A minibinder for acireductone dioxygenase

The target is the acireductone dioxygenase apoprotein of Halopseudomonas xinjiangensis.

Target sequence: MFLAVYDLDNLFYPTKVLTHRDDINAALASSSIACERHESFAALDPSVLESDAGLLAASSEYRTGPSTCSSVLCLAGLPAYVNPSDVVVEPEQRCADAVRWLFVRGTGQLAVTSQDSLLVMECSAGDLVALPSQARHWFRPDPGQSCVILTIAQSAEGLVRRPSGGDLASRFPGFGL

Starting binder sequence: GKAKVRSKDGTVREAEITVHYGANRPPDDPGILTIRLERLDQYLAVNLPEGVTPDDVRSIDVIEPPLPLEVVNN

Folding the sequences together gives this model.
Amino acid sequence: MFLAVYDLDNLFYPTKVLTHRDDINAALASSSIACERHESFAALDPSVLESDAGLLAASSEYRTGPSTCSSVLCLAGLPAYVNPSDVVVEPEQRCADAVRWLFVRGTGQLAVTSQDSLLVMECSAGDLVALPSQARHWFRPDPGQSCVILTIAQSAEGLVRRPSGGDLASRFPGFGL
Amino acid sequence: GKAKVRSKDGTVREAEITVHYGANRPPDDPGILTIRLERLDQYLAVNLPEGVTPDDVRSIDVIEPPLPLEVVNN
Repeated sequence: MFLAVYDLDNLFYPTKVLTHRDDINAALASSSIACERHESFAALDPSVLESDAGLLAASSEYRTGPSTCSSVLCLAGLPAYVNPSDVVVEPEQRCADAVRWLFVRGTGQLAVTSQDSLLVMECSAGDLVALPSQARHWFRPDPGQSCVILTIAQSAEGLVRRPSGGDLASRFPGFGL
Repeated sequence: GKAKVRSKDGTVREAEITVHYGANRPPDDPGILTIRLERLDQYLAVNLPEGVTPDDVRSIDVIEPPLPLEVVNN
């Protein structure tokens, strides 16, 4: 996992890149975001996680306490060769509840806006990212990747992702060029 | 552009940085740390100081970003 921090006034390149979890969590703390690494979950045989029953059994420890509602996101990345000008980007989203993202399979970038910054996390299997309620975000699988993510929240309605009405996801360099 | 590169031992050194697009991606080189950016086919290349490998890098802080005249476009 790494964290790339962008200034919202300039989305062409990051102002900071962090590669260590302690540094990443220190940088995310002001936005009420936290990251965890679960190596034992990352090491699970992919065949165990292919069924809903297998996934639920393997993930039970992450659904303890008040956050027991979950949903599975299955997202396919674009083919390895795609013209960037033809890419349709998922619009900026938000959820009513705080939501934990447990990455089950694949690699991709979770982008979250906070005040004057865009926070982009490269996530893979075994990464867990805790987002606060109403966090404005979008997710993009890496090219050629298929991502499976377990999202976990206090209520089923509160974990539903809805367009935020913001246009930040479409303002990245290369969109519409 | 320029960045501060912090190593795992806490040493901080300056490095030249460039942004690359698609077919202009930086070459595979142990002296270059390449980071895939949010956009597809966009890369940040960090020309690491002598004796620093990608595995030694803890953080990168941009201090002189590419200006419009320094931005690489395809």

Every structure and binding outcome here is predicted by computation, not measured.

Do Arg36→Asp and Arg58→Glu make the starting binder, our first reference, stickier? These arginines form salt bridges with the target's Asp142 and Asp23, respectively. No, it is predicted to be far less sticky, with no reliable placement on the target. Both replacements probably turn attraction into repulsion.

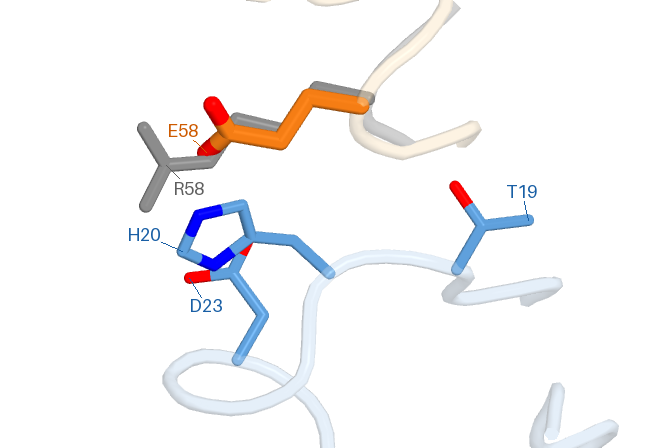
Arg58→Glu near target Thr19, His20 and Asp23, with the old side chain gray, the new one orange and target residues blue. Only one of the repeated predictions is pictured each time, with dashes for its possible hydrogen bonds; only those that persist from model to model count as bonds in the text.

Do Ser59→Phe and Asp61→Asn hurt or help? Ser59 grazes the target's Val17 and Leu18, while Asp61 forms a salt bridge with its Lys16. They hurt predicted binding badly, leaving the pose uncertain. The lost charge, the added bulk or both could be responsible.

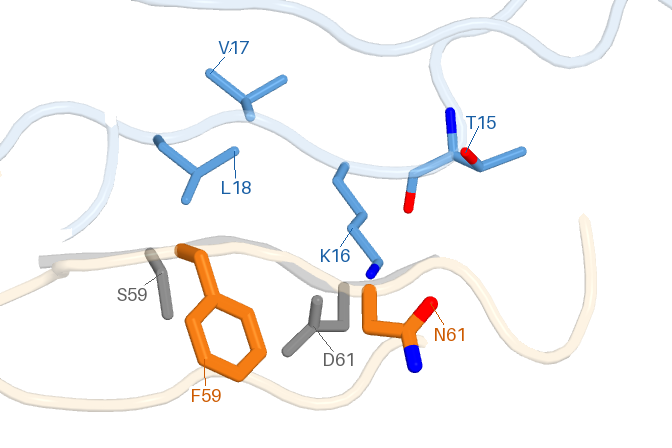
Ser59→Phe and Asp61→Asn beside target Thr15 through Leu18.

With Arg36→Tyr and Pro66→Glu, does the binder hold on as well? Arg36 meets target Asp142 and Pro143, and Pro66 rests against target Tyr13. No, its predicted hold is far weaker, and no dependable pose emerges. Giving up both a charge pair and a ring contact may explain it.

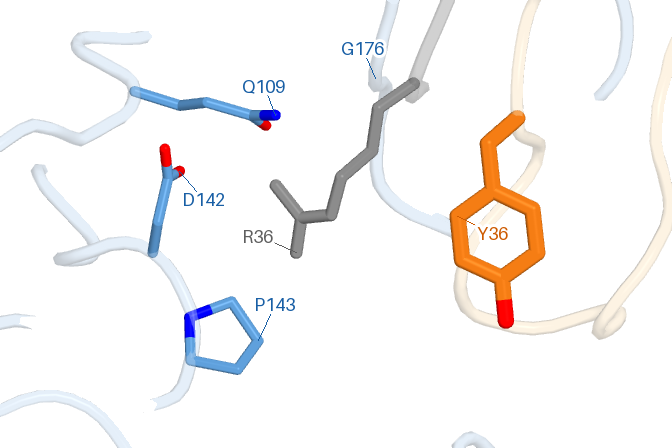
Arg36→Tyr near target Gln109, Asp142 and Pro143.

Do Arg58→Lys and Pro66→Tyr make it stickier? The old residues touch the target's His20 and Asp23, and its Tyr13, respectively. No, it is predicted to be less sticky, and its placement is unclear. Lysine keeps the positive charge, so side-chain shape or the loss of proline's rigidity may matter.

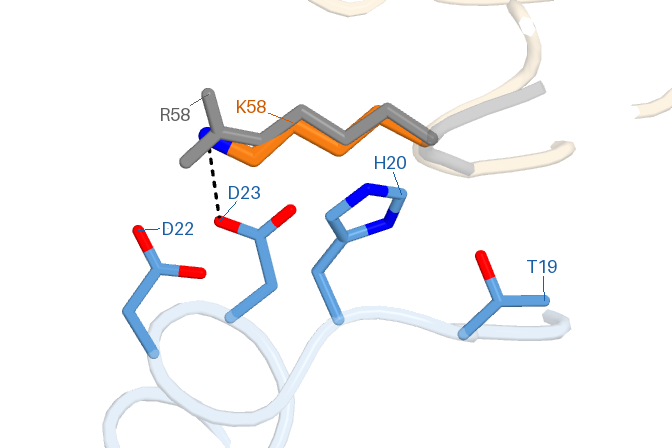
Arg58→Lys near target Thr19, His20 and Asp23.

Do Glu38→Ser and Arg58→Glu hurt or help? Arg58 pairs with target Asp23. Loop residue Glu38 lies against target Val120 and Phe172, hydrogen-bonding to Trp138 and forming a salt bridge with Arg140. They hurt predicted binding greatly, and the pose is unresolved. Serine may leave that pocket underfilled, while Glu58 would face a like charge.

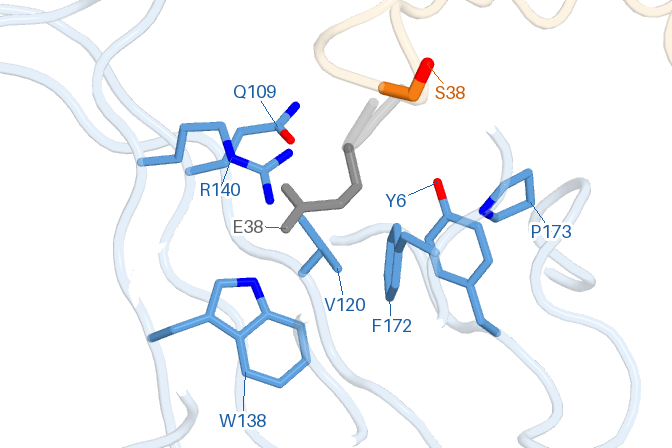
Glu38→Ser, overlaid on the reference pose, near target Val120, Trp138, Arg140 and Phe172.

Does the variant with Glu38→Leu and Ile60→Val hold on as well? Glu38 makes polar contacts in that largely hydrophobic pocket, and strand residue Ile60 meets target Val17 through both backbone and side chain. Yes, and far better in the prediction, so this becomes the reference. Leu38 nestles against target Tyr6, Leu118 and Phe172, while Val60 keeps just the backbone bond. The binder's Leu37 also gains a backbone hydrogen bond to target Gln109. Burying leucine probably costs less than burying a charge, though this trial cannot separate the two replacements.

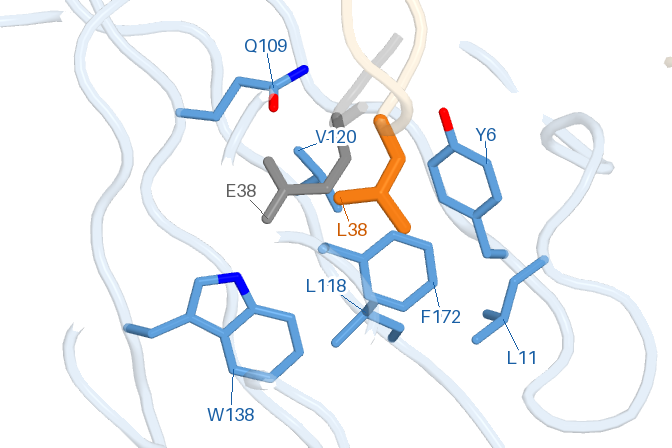
Glu38→Leu among target Tyr6, Leu11, Leu118 and Phe172.

Do Arg36→Gly and Pro65→Asn make the new reference stickier? Arg36 bonds to target Gln109 and Asp142, and Pro65 leans on target Tyr13. No, it is modelled as far less sticky. Both new residues only brush the target. The missing salt bridge and a more flexible backbone are plausible causes.

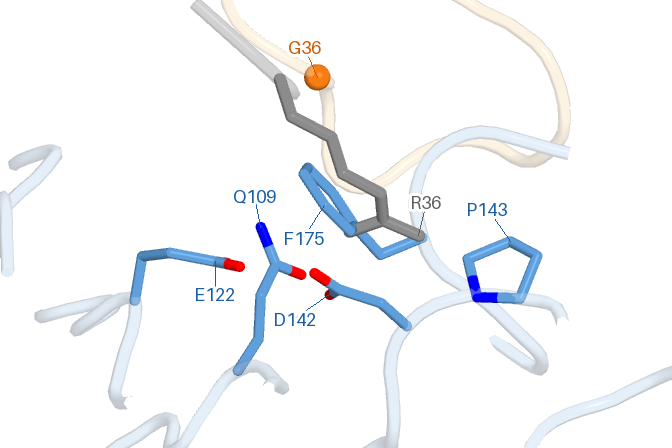
Arg36→Gly near target Gln109, Asp142 and Pro143.

Do Leu38→Phe and Arg58→Ala hurt or help? Leu38 occupies the pocket by target Tyr6 and Leu118, and Arg58 touches target His20 and Asp23. They hurt predicted binding severely. Phe38 loses Tyr6 and Leu118, lying instead against target Phe172 and Phe175, and Ala58 keeps only backbone bonds to target Thr19. Both sites appear less well anchored.

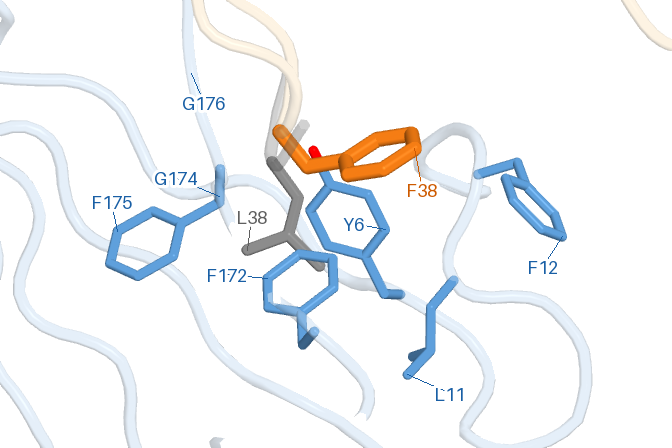
Leu38→Phe near target Tyr6, Phe172 and Phe175.

With Ile35→Tyr and Arg39→Phe, does the binder hold on as well? Ile35 touches target Phe2 and Val17, and Arg39 lies along target Phe12 and Phe172. Yes, about as well by prediction, and the reference stays. Tyr35 adds target Thr19, and Phe39 adds target Gly174 and Phe175. Contacts lost by the binder's Lys8, Leu40 and Asp61 may offset those gains.

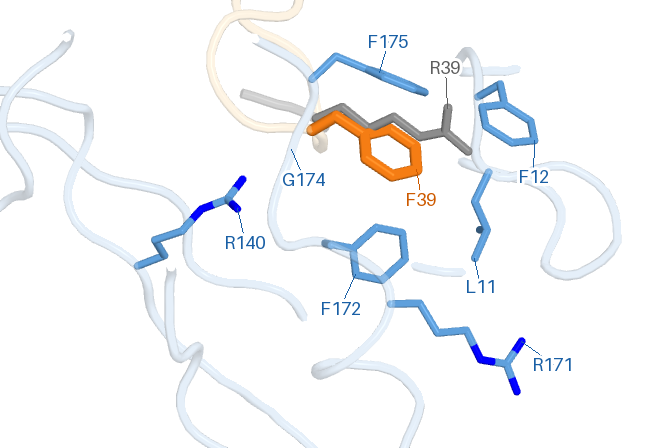
Arg39→Phe near target Phe12, Phe172, Gly174 and Phe175.

Do Leu38→Met and Arg58→Ser make it stickier? Leu38 touches target Tyr6, Leu118 and Phe172, and Arg58 pairs with target Asp23. No, it is predicted to be less sticky. Met38 reaches further, to target Ala111, Val120 and Trp138, while Ser58 keeps target Thr19 and His20 but loses Asp23. That loss, or methionine's flexibility, may outweigh the broader contact.

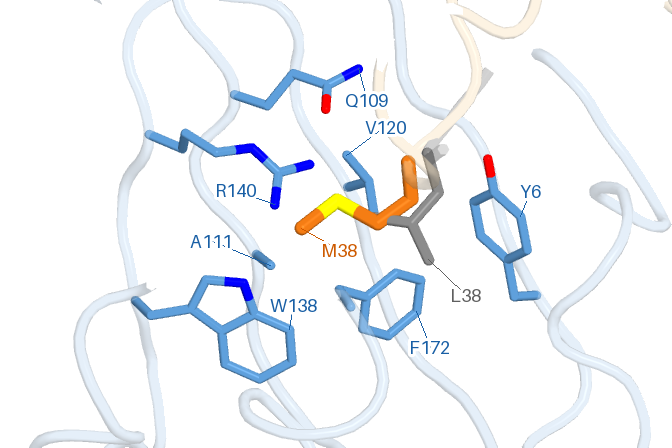
Leu38→Met among target Tyr6, Val120, Trp138 and Phe172.

Do Arg58→Glu and Pro66→Asp hurt or help? The old residues meet the target's Asp23 and Tyr13, respectively. They hurt predicted binding heavily, and the binder finds no convincing position. Repulsion from Asp23 is again a likely contributor.

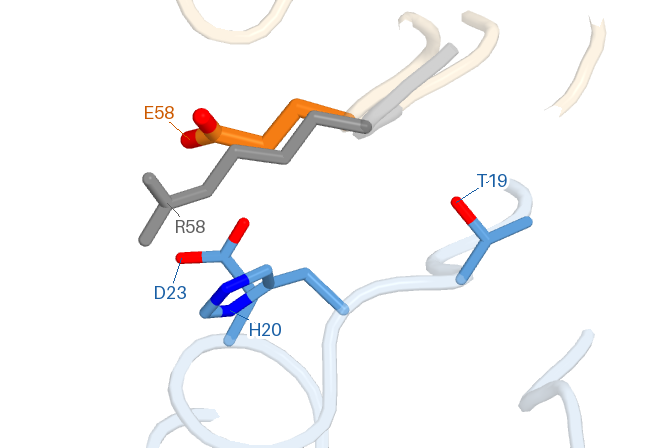
Arg58→Glu near target Thr19, His20 and Asp23.

Does the variant with Gln42→Arg and Arg58→His hold on as well? Gln42 has no lasting target contact, while Arg58 engages target Thr19, His20 and Asp23. Yes, and even better by prediction, so both replacements join the reference. Arg42 just grazes target Phe12. His58 keeps Thr19 and His20, and the binder's Arg6 now forms the salt bridge with Asp23. This handover may be why Arg58 can be spared, although either replacement could supply the gain.

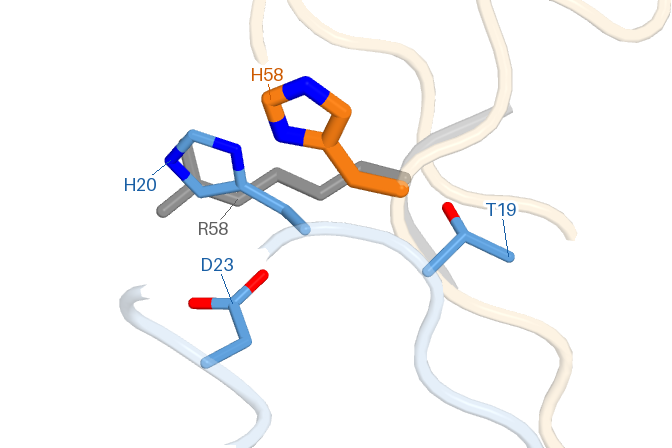
Arg58→His near target Thr19, His20 and Asp23.

Do Arg6→Lys and Asp61→Asn make this reference stickier? The old residues form salt bridges with target Asp23 and Lys16, respectively. No, it is predicted to be far less sticky. Lys6 makes no steady contact, and Asn61 touches Lys16 without a charge pair. The binder's His58 gains a hydrogen bond to Asp23, apparently too little to compensate.

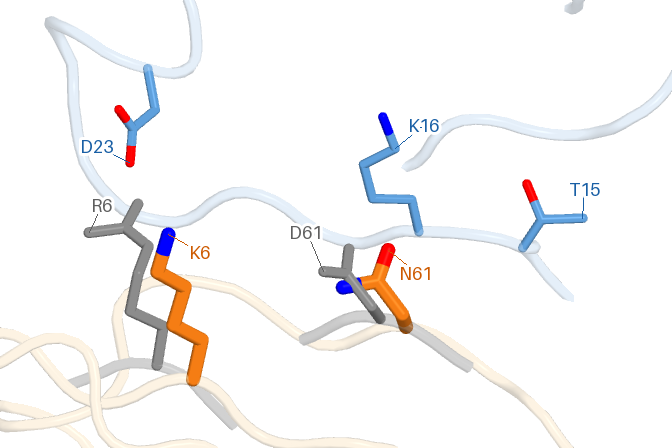
Asp61→Asn and Arg6→Lys with target Thr15, Lys16 and Asp23.

Do Leu37→Phe and Leu38→Ser hurt or help? Leu37 touches target Pro14 and Gln109, and Leu38 sits among target Tyr6, Leu11, Leu118 and Phe172. They hurt predicted binding greatly, with no trustworthy pose. Serine probably cannot fill the pocket, and Phe37 may crowd the loop.

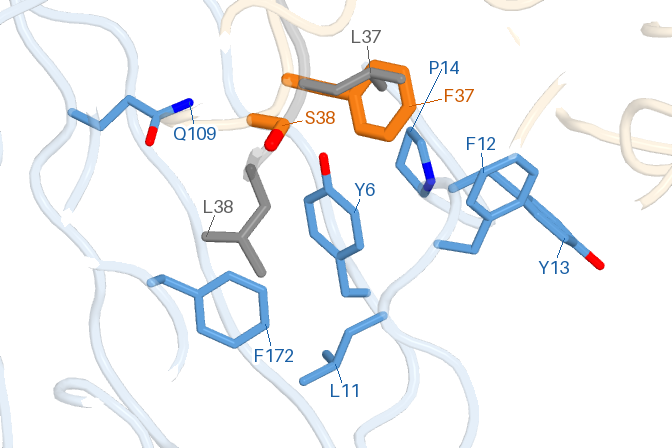
Leu38→Ser and Leu37→Phe, overlaid on the reference pose, near target Tyr6, Leu11, Pro14 and Phe172.

With Arg36→Asn and Val60→Tyr, does the binder hold on as well? Arg36 pairs with target Asp142, and Val60's backbone bonds to target Val17. No, the computed hold is far weaker and the placement doubtful. Asparagine cannot make the salt bridge, and tyrosine may be too bulky for the paired strands.

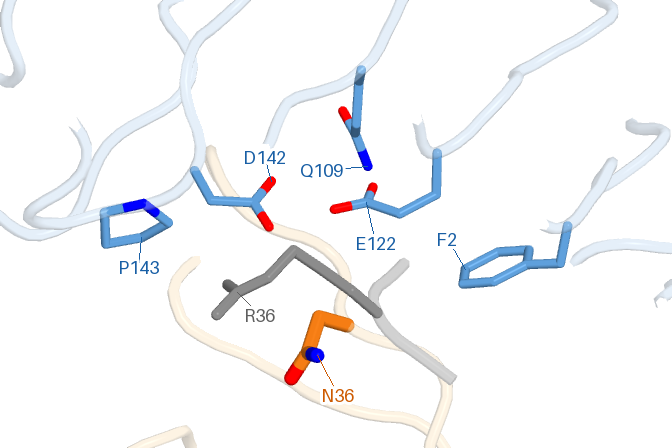
Arg36→Asn, overlaid on the reference pose, near target Gln109, Asp142 and Pro143.

Do Arg36→Tyr and Val60→Phe make it stickier? Arg36 lies against target Asp142 and Pro143, and Val60 pairs with target Val17. No, it is predicted to be far less sticky. Tyr36 meets target Gln109 and Pro143 but not Asp142, and Phe60 leans on Val17. The binder shifts, losing Arg6's salt bridge and the backbone bonds that Leu37 and Leu38 make to the target. The rings seem to fit only at the expense of other anchors.

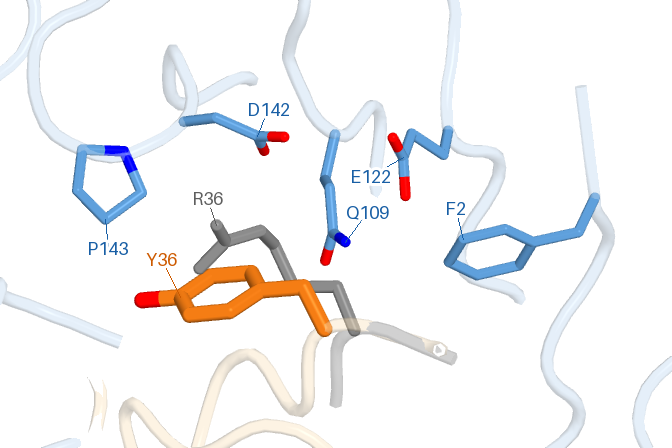
Arg36→Tyr near target Gln109, Asp142 and Pro143.

Do Leu38→Phe and Ser59→Glu hurt or help? Leu38 fills the pocket, while Ser59 only skims target Val17 and Leu18. They hurt predicted binding. This time Phe38 sits among target Tyr6, Leu118 and Val120, and Glu59 forms a salt bridge with target Lys16. The binder's Leu40 and Asp61 lose some contact, but the contacts do not clearly explain the decline.

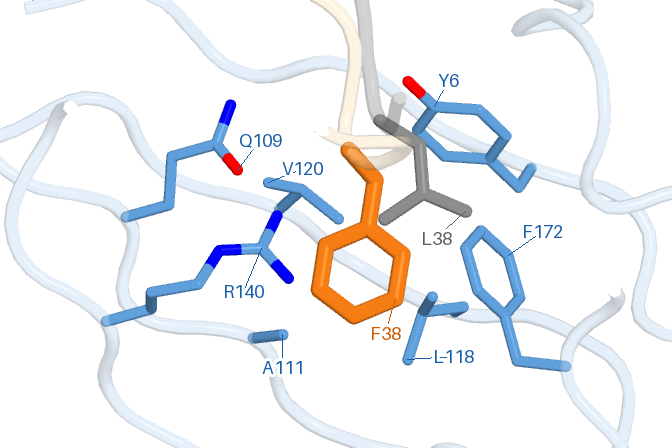
Leu38→Phe among target Tyr6, Leu118, Val120 and Phe172.

Does the variant with Arg36→Gln and Leu38→Asn hold on as well? The old residues supply the salt bridge to target Asp142 and the hydrophobic contact around target Leu118. No, it is expected to hold on far less well, and its pose is uncertain. Neutral, polar amides probably serve neither role.

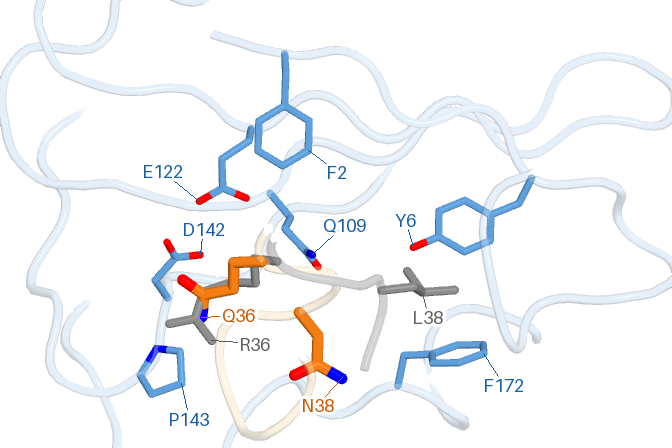
Leu38→Asn and Arg36→Gln, overlaid on the reference pose, near target Tyr6, Asp142 and Phe172.

The best design overall carries Glu38→Leu, Ile60→Val, Gln42→Arg and Arg58→His. Its modelled interface is confident, and it is predicted to bind far better than the starting binder.

Final binder sequence: GKAKVRSKDGTVREAEITVHYGANRPPDDPGILTIRLLRLDRYLAVNLPEGVTPDDVHSVDVIEPPLPLEVVNN

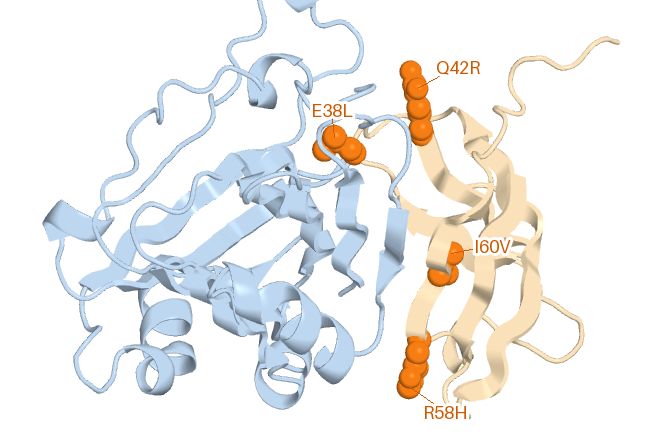
The final complex, with the target pale blue, the binder pale orange and the side chains that differ from the start as orange spheres.

What does this target want from a binder? Replacements always came in pairs, so preferences at single positions are inferred. The predictions favor leucine at binder position 38, in the pocket of target Tyr6, Leu11, Leu118 and Phe172. They favor a binder strand whose positions 58, 60 and 62 pair through the backbone with target Thr19, Val17 and Thr15, with histidine at 58 and compact valine at 60. Around these, they favor the binder's Arg36, Arg6 and Asp61 opposite target Asp142, Asp23 and Lys16, and its Pro65 and Pro66 against target Tyr13. Aromatic residues at binder positions 35 and 39 are tolerated together, without gain.

The predictions argue against replacing Arg36, neutralizing Asp61, or placing an acid at 58, an aromatic ring at 60 or a small polar residue at 38. Methionine and phenylalanine at 38 can touch more of the target, yet no variant carrying either matches its leucine reference in predicted binding.